Mutational analysis of a nanobody designed against a Streptomyces antibiotic biosynthesis monooxygenase

The target was an antibiotic biosynthesis monooxygenase from Streptomyces.

Target sequence: MKVRDGCAEAFERTWRDAAAMTSDYPGALAQTMLRSPDDPLRYTITADWDSRENLAKYQLSEDRKALSATLDQLRESATKSLLDVVAHIGSSTASTTKGTVGT

Starting nanobody, numbered sequentially along the chain: QVQLVETGGGSVQAGDSLTLSCAASERISSFRIMGWYRQVPGKEREPVAALIGGGGHINYADSVEGRFTISRDNAKNTMYLRMSSLKPEDTAVYYCAALARGSGGRYRFYWGQGTQVTVSS

Here is the predicted structure of the unmutated complex.
Amino acid sequence: MKVRDGCAEAFERTWRDAAAMTSDYPGALAQTMLRSPDDPLRYTITADWDSRENLAKYQLSEDRKALSATLDQLRESATKSLLDVVAHIGSSTASTTKGTVGT
Amino acid sequence: QVQLVETGGGSVQAGDSLTLSCAASERISSFRIMGWYRQVPGKEREPVAALIGGGGHINYADSVEGRFTISRDNAKNTMYLRMSSLKPEDTAVYYCAALARGSGGRYRFYWGQGTQVTVSS
């Protein structure tokens, strides 16, 4: 997605606050916000859910609709994809502090 | 629970002005997002204007930019939408909404009951 010029701080703050709300929904496993090093207004958000059913329940909620409408005012464009997880490989040595420092 | 109450709706003619008010039961300076949405029957609610980033950023829908002004008065716990140069296309139910911390300590969206704005040509 492409964030509007001057909206990056507001976009990140809004998403962080909403991520706490989203993480309380049944089946929400993880969420990640990434920013392109080559374009500071280009972001990628990933969200991991335990099932398509639980994702669909969240997607129909008034909370998600309101959040999406608010984020749309801060972004120029967004694309969405539904992907099945084929493999996930993590490191068991990352500390919470080091593992949460974003790039 | 955060409670939001809209006032100031009514019927006006095209070109007129109206100001909507949204009174909150909690300190609005603690809200992450506070704004106005509107809904035409049979359609989804659409965003109109928002105070974002603790009020440091204001965003308007393209259709209202330059005609509507959002503001707040923290001492009165009230947000305002001043609507000028109103058009028949602005006819809708206007809702105030906020992303705020609820009684469980989690952020949720809270909504007012809505106020009707009708603009005749």
């Amino acid at each position: 997605m492409k964030v509007r010029d001057g909206c990056a701080e507001a976009f990140e703050r809004t998403w962080r606050d909403a991520a706490a709300m989203t993480s309380d929904y049944p089946g929400a496993l993880a969420q990640t916000m990434l920013r392109s090093p080559d374009d500071p207004l280009r972001y990628t958000i990933t969200a991991d859910w335990d099932s398509r059913e639980n994702l669909a329940k969240y997607q129909l909620s008034e909370d998600r609709k309101a959040l999406s409408a608010t984020l749309d005012q801060l972004r120029e464009s967004a694309t969405k994809s539904l992907l099945d997880v084929v493999a996930h490989i993590g490191s068991s040595t990352a500390s919470t502090t080091k593992g949460t420092v974003g790039t | 629970q955060v409670q939001l109450v809209e006032t100031g709706g009514g019927s006006v003619q095209a070109g007129d002005s109206l100001t909507l008010s949204c009174a909150a039961s909690e300190r609005i300076s603690s809200f992450r997002i506070m704004g106005w949405y509107r809904q035409v029957p049979g359609k989804e609610r659409e965003p109109v204007a928002a105070l974002i980033g603790g009020g440091g950023h204001i965003n308007y829908a393209d259709s209202v930019e330059g005609r509507f002004t959002i503001s707040r008065d923290n001492a009165k716990n009230t947000m305002y939408l001043r609507m000028s140069s109103l058009k028949p296309e602005d006819t809708a139910v206007y809702y105030c909404a906020a992303l705020a911390r609820g009684s469980g300590g989690r952020y949720r969206f809270y909504w007012g009951q809505g106020t009707q704005v009708t603009v005749s040509s």

All structures and effects on binding were computed by a prediction model, and none were measured.

The first trial, I33W, was predicted to bind far more weakly than the starting design. I33, in the nanobody's CDR1, had packed against the target's helical residues T14 and T70, and with tryptophan there no reliable binding pose emerged. The indole may have been too bulky for that space. The starting design remained the current lead.

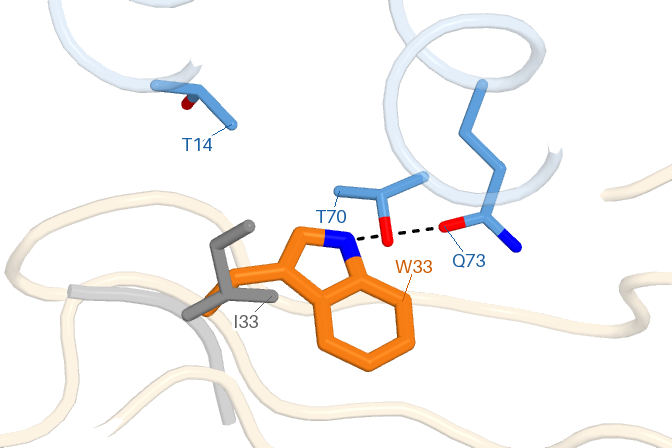
I33W near the target's T14, T70 and Q73, with the old side chain in gray, the new one in orange and target residues in blue. Throughout, dashed lines are the polar contacts of just the one model drawn; some don't hold up in repeat predictions, and the text doesn't count them.

Trial 2 combined I33V with N59E and was also predicted to bind much more weakly. Valine shortened the side chain resting on T14 and T70, while glutamate replaced a CDR2 asparagine that had hydrogen-bonded to the backbone of the target's Q73. Glutamate cannot normally donate a hydrogen bond, but the complex was too uncertain to assign the loss to either mutation.

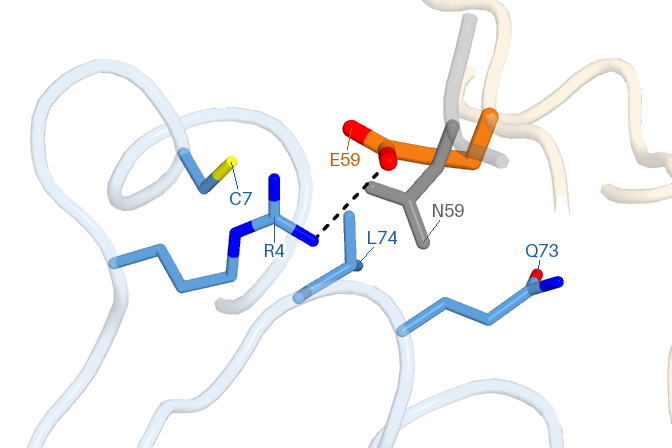
N59E with the target's R4, C7, Q73 and L74.

G53Q with N59S, in trial 3, left predicted binding about the same. Q53 in CDR2 only grazed the target's R13, as glycine had, and S59 still packed against and hydrogen-bonded to Q73, suggesting that another small polar residue could serve there. The nanobody's R32 gained packing on T14 and its W111 a hydrogen bond to D63, without net benefit. Neither mutation was kept.

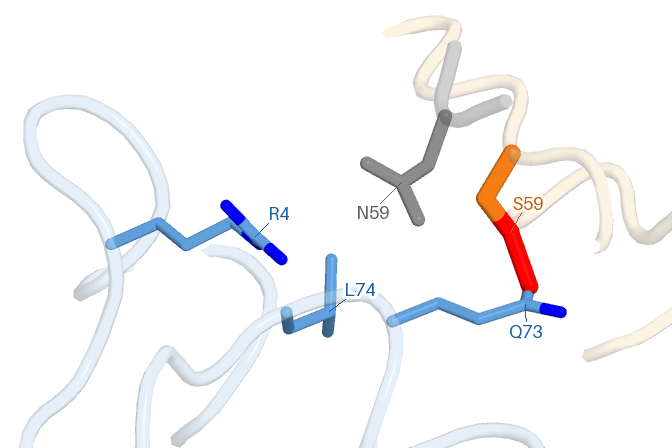
N59S with the target's R4, Q73 and L74.

Trial 4 introduced R32Y, H57I and R108P, and the variant was predicted to bind far more weakly. R32 in CDR1 had formed a salt bridge with the target's D17, H57 in CDR2 had packed on A10, and R108 in CDR3 had lightly brushed M21, D24 and D63. The variant had no dependable pose. Removing two positive charges beside acidic target residues was one possible cause, and a proline-induced change in the loop another.

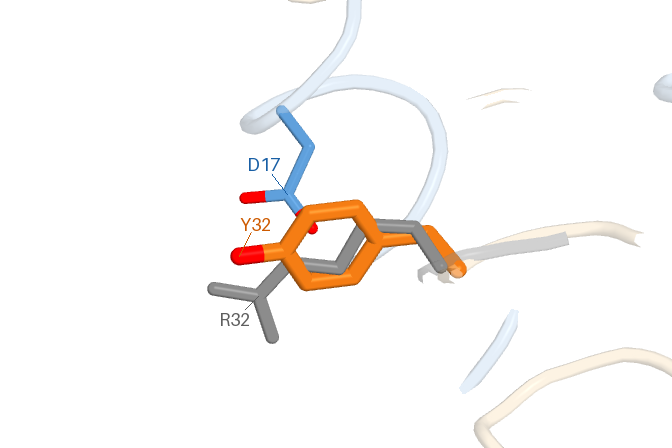
R32Y with the target's D17.

Much weaker binding was likewise predicted for R32L with G53E in trial 5, and the model could not place the nanobody with confidence. Leucine could not reproduce the salt bridge to the target's D17. Glutamate near the target's R13 might have offered a new charge pair, but any benefit was not apparent, and the two effects could not be separated.

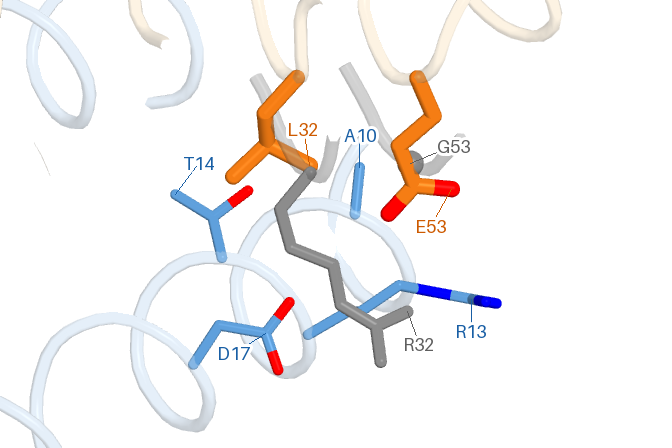
R32L and G53E with the target's A10, R13, T14 and D17.

In trial 6, I33E alone was predicted to bind far more weakly. It put a carboxylate where a hydrocarbon side chain had met the target's T14 and T70, and no credible complex resulted. The cost of shielding a charge from water at a packing site was a likely explanation.

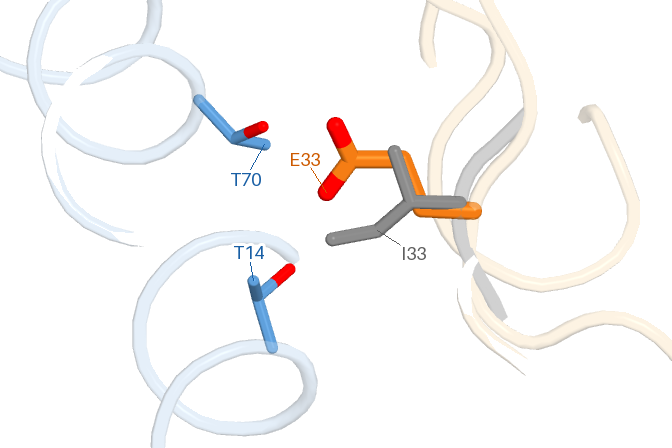
I33E with the target's T14 and T70.

R108F, in trial 7, was predicted to bind much more weakly and gave no settled pose. The marginal contacts of R108 with the target's M21, D24 and D63 did not explain so large a loss. The arginine may have supplied longer-range attraction to the two aspartates or helped to shape CDR3.

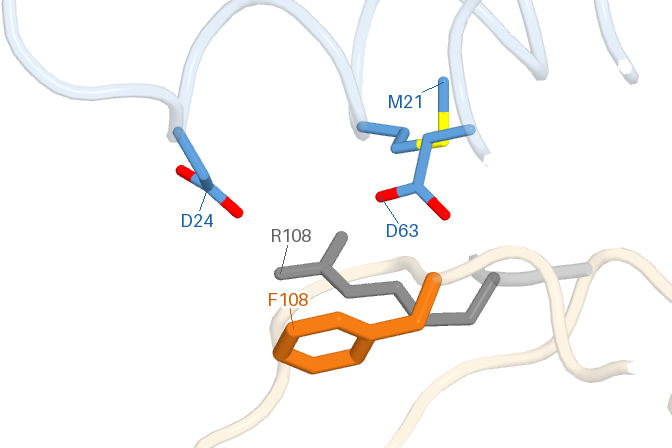
R108F with the target's M21, D24 and D63.

Trial 8 tested I33Y, which was predicted to bind far more weakly than the current lead, still the starting design. No reliable arrangement replaced the isoleucine's packing on the target's T14 and T70. In this setting, the site may have lacked room for the ring or a partner for its hydroxyl group.

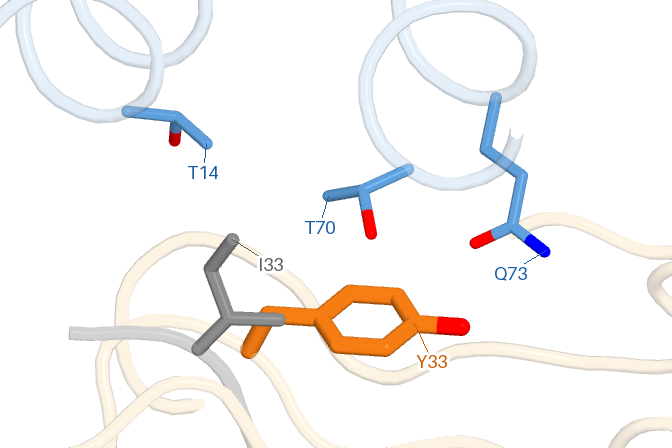
I33Y with the target's T14, T70 and Q73.

Trial 9 combined G56R, H57F and F109L, and the variant was predicted to bind more tightly. In CDR2, F57 packed on the target's E9 as well as A10, which histidine had already reached. R56 lay near the target's R13, a like-charge pairing with no obvious benefit, where glycine had made no consistent contact. In CDR3, F109 had rested on M21, A66 and L67, whereas the smaller L109 packed on D63 and L67.

The nanobody also shifted on the target. Its I33 exchanged T70 for D17, and framework residue P47 gained packing on T70 and a backbone hydrogen bond to Q73, while I52 lost its packing on L74 and N59 its packing on Q73. The new pose may have fitted the helices better, although no single mutation could be credited. All three were carried forward in the current lead.

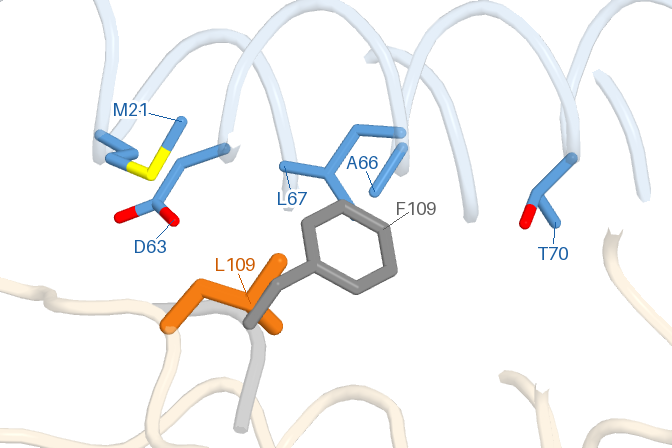
F109L with the target's M21, D63, A66, L67 and T70.

With I33K, R106T and Y107M added in trial 10, the nanobody was predicted to bind far more weakly. I33 had been packing on the target's T14 and D17, while in CDR3, R106 had packed on D24 and Y107 on A20 and M21. The variant could not be positioned reliably. Lysine might have paired with D17, but the set also removed a positive charge beside D24 and a ring from a nonpolar patch.

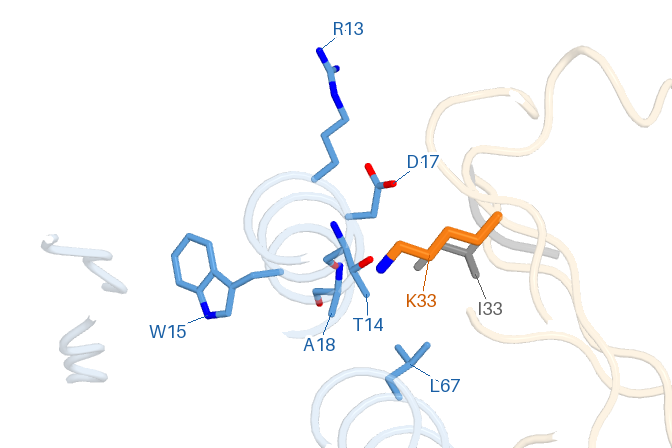
I33K with the target's R13, T14, D17 and L67.

Trial 11, comprising R32H, I52Y and L109V, was predicted to bind much more weakly and yielded no trustworthy pose. Histidine, being shorter and mostly neutral, was a poor stand-in for the arginine paired with the target's D17. Tyrosine added bulk where I52 had met R13 and T14, and valine shortened the reach toward D63 and L67. Any of these could have contributed.

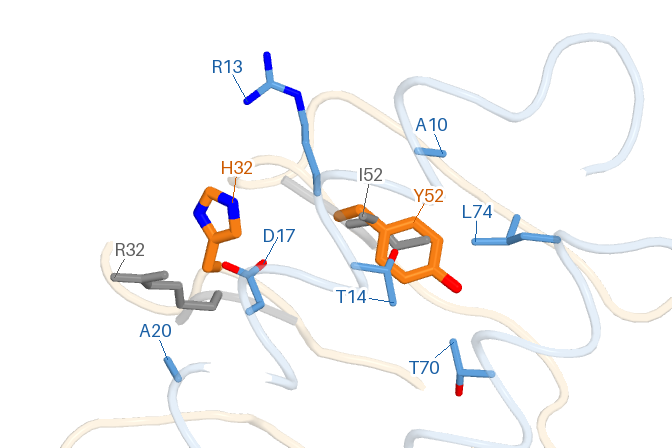
I52Y and R32H with the target's R13, T14, D17 and L74.

G104D, in trial 12, left predicted binding essentially unchanged. Neither glycine nor aspartate at this CDR3 position made a persistent contact with the target, which probably explained why the added charge was tolerated. The mutation was not retained.

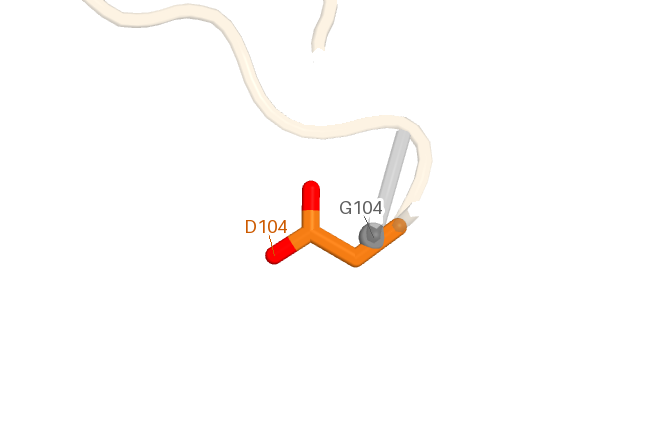
G104D, with no target residue close enough to be drawn.

In trial 13, I33F was predicted to bind more tightly. Isoleucine had packed on the target's T14 and D17, whereas phenylalanine packed on L67 and T70, and the nanobody's I52 moved from T14 to A10. The nonpolar ring probably benefited from reaching the hydrophobic L67. Tyrosine and tryptophan had fared badly here, but they carry polar groups and were tested before the pose shifted, so either chemistry or context could account for the difference. I33F joined the current lead.

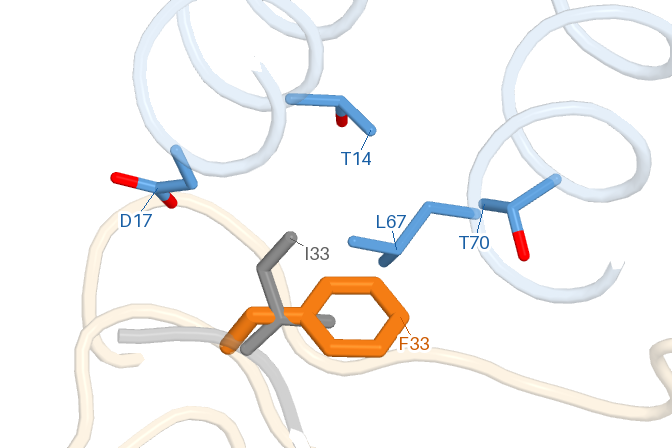
I33F with the target's T14, D17, L67 and T70.

Trial 14 brought together F33S, Y107L and L109R and was predicted to bind far more weakly, with no well-defined complex. Both F33 and L109 had packed on the target's L67, and their replacements were a small polar residue and a charged one. Y107L also removed the ring lying over A20 and M21. Lost hydrophobic packing was a plausible cause, although its source was not isolated.

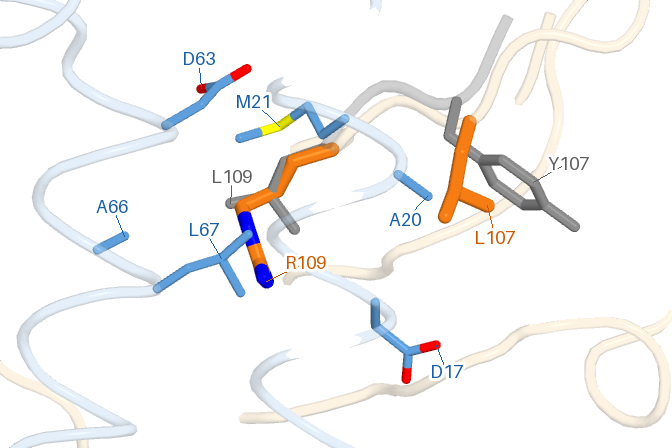
L109R and Y107L with the target's A20, M21, D63 and L67.

The combination of F57W, L99H and L109N in trial 15 was also predicted to bind much more weakly. It enlarged the ring on the target's E9 and A10 and made two CDR3 positions more polar: L99, which had packed on D17 and M21, and L109, which had packed on D63 and L67. The pose was too uncertain to show which change mattered.

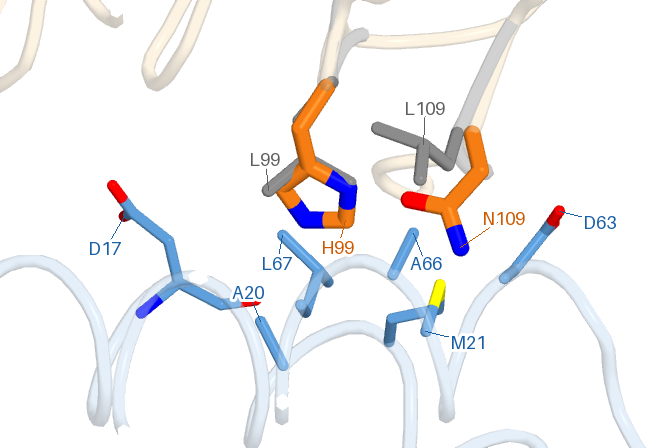
L109N and L99H with the target's D17, M21, D63 and L67.

Trial 16 tested L109N alone, and it too was predicted to bind far more weakly, without a dependable pose. Asparagine is close to leucine in size, so placing a polar amide against the target's L67 was the likely problem. This mutation was sufficient to account for the preceding result, leaving the effects of F57W and L99H unknown.

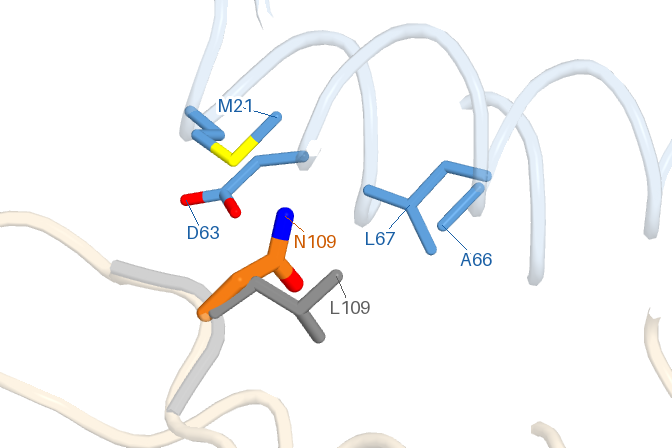
L109N with the target's M21, D63, A66 and L67.

For N59H, L99A and Y107I in trial 17, the prediction was again much weaker binding and no reliable placement. N59 had hydrogen-bonded to the target's Q73 and packed on L74, a geometry that histidine might not have matched. The other two mutations shrank side chains covering D17, A20 and M21, and could equally have been responsible.

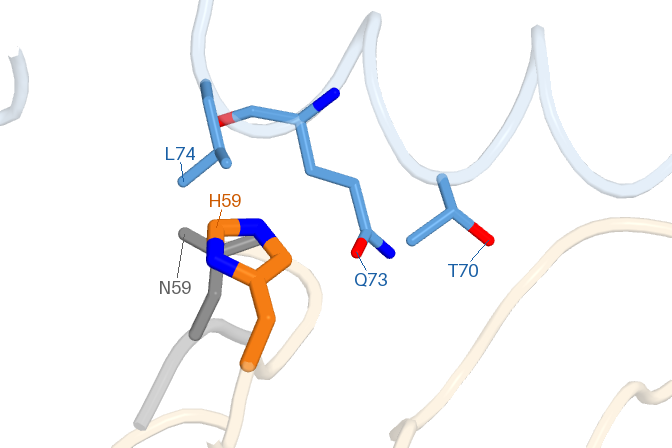
N59H with the target's T70, Q73 and L74.

F33N, in trial 18, was predicted to bind far more weakly. With a short amide replacing the ring on the target's L67 and T70, the model found no convincing complex. Together with I33E, this suggested that position 33 needed a nonpolar side chain in both poses.

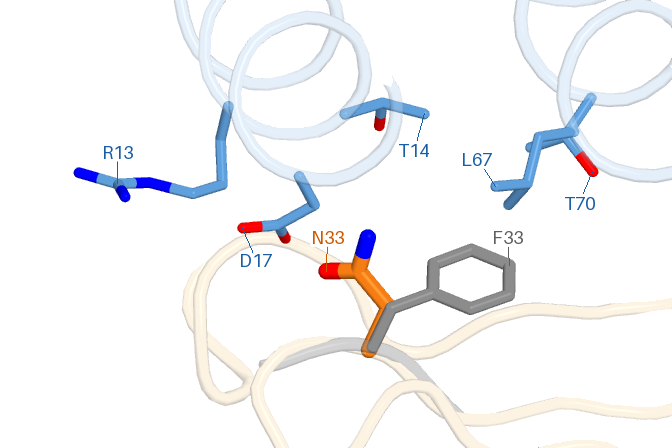
F33N with the target's T14, D17, L67 and T70.

Trial 19 paired I52L with G53S, and the variant was predicted to bind more tightly. I52 had packed on the target's A10 and R13, whereas L52 reached L74, making a leucine-to-leucine contact. S53 packed on R13, which glycine had only skimmed, and the nanobody's R56 also packed on R13 despite their like charges. The two mutations may have improved coverage by dividing these surfaces between them, but their contributions were not separated. Both were kept.

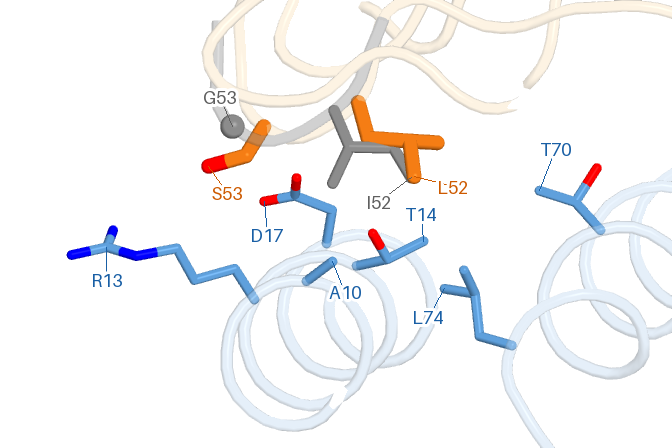
I52L and G53S with the target's A10, R13, T14 and L74.

The trial 19 variant was the best design overall, carrying I33F, I52L, G53S, G56R, H57F and F109L. It was predicted to bind far more tightly than the starting nanobody, with moderate confidence in the modelled interface.

Final sequence: QVQLVETGGGSVQAGDSLTLSCAASERISSFRFMGWYRQVPGKEREPVAALLSGGRFINYADSVEGRFTISRDNAKNTMYLRMSSLKPEDTAVYYCAALARGSGGRYRLYWGQGTQVTVSS

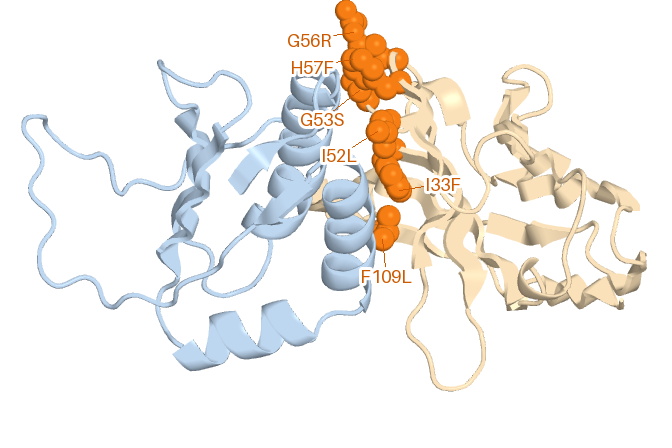
The whole final complex, with the target in pale blue, the nanobody in pale orange and side chains differing from the start as orange spheres.

Taken together, the predictions favored nonpolar packing on the target's helices. The clearest evidence concerned its L67, which was covered by phenylalanine at nanobody position 33 and leucine at 109. With support only from combined mutations, they also favored L52 against the target's L74, a small S53 against R13, the F57 ring over E9, A10 and R13, and retaining L99 and Y107 around M21.

Polar contacts accompanied this packing. The predictions were consistent with keeping arginines at nanobody positions 32, 106 and 108 toward the target's acidic residues, and a small hydrogen-bonding residue at 59 for Q73, although only the arginine at 108 was tested alone. The unmutated framework also contributed, with Y37 and P47 meeting the target's helix from A66 to Q73, W111 hydrogen-bonding to D63, and E44 and D62 forming salt bridges with the target's K65 and R4, respectively. The predictions disfavored polar or charged residues at 33 and 109, phenylalanine at 108 and, at least in the starting pose, tyrosine or tryptophan at 33.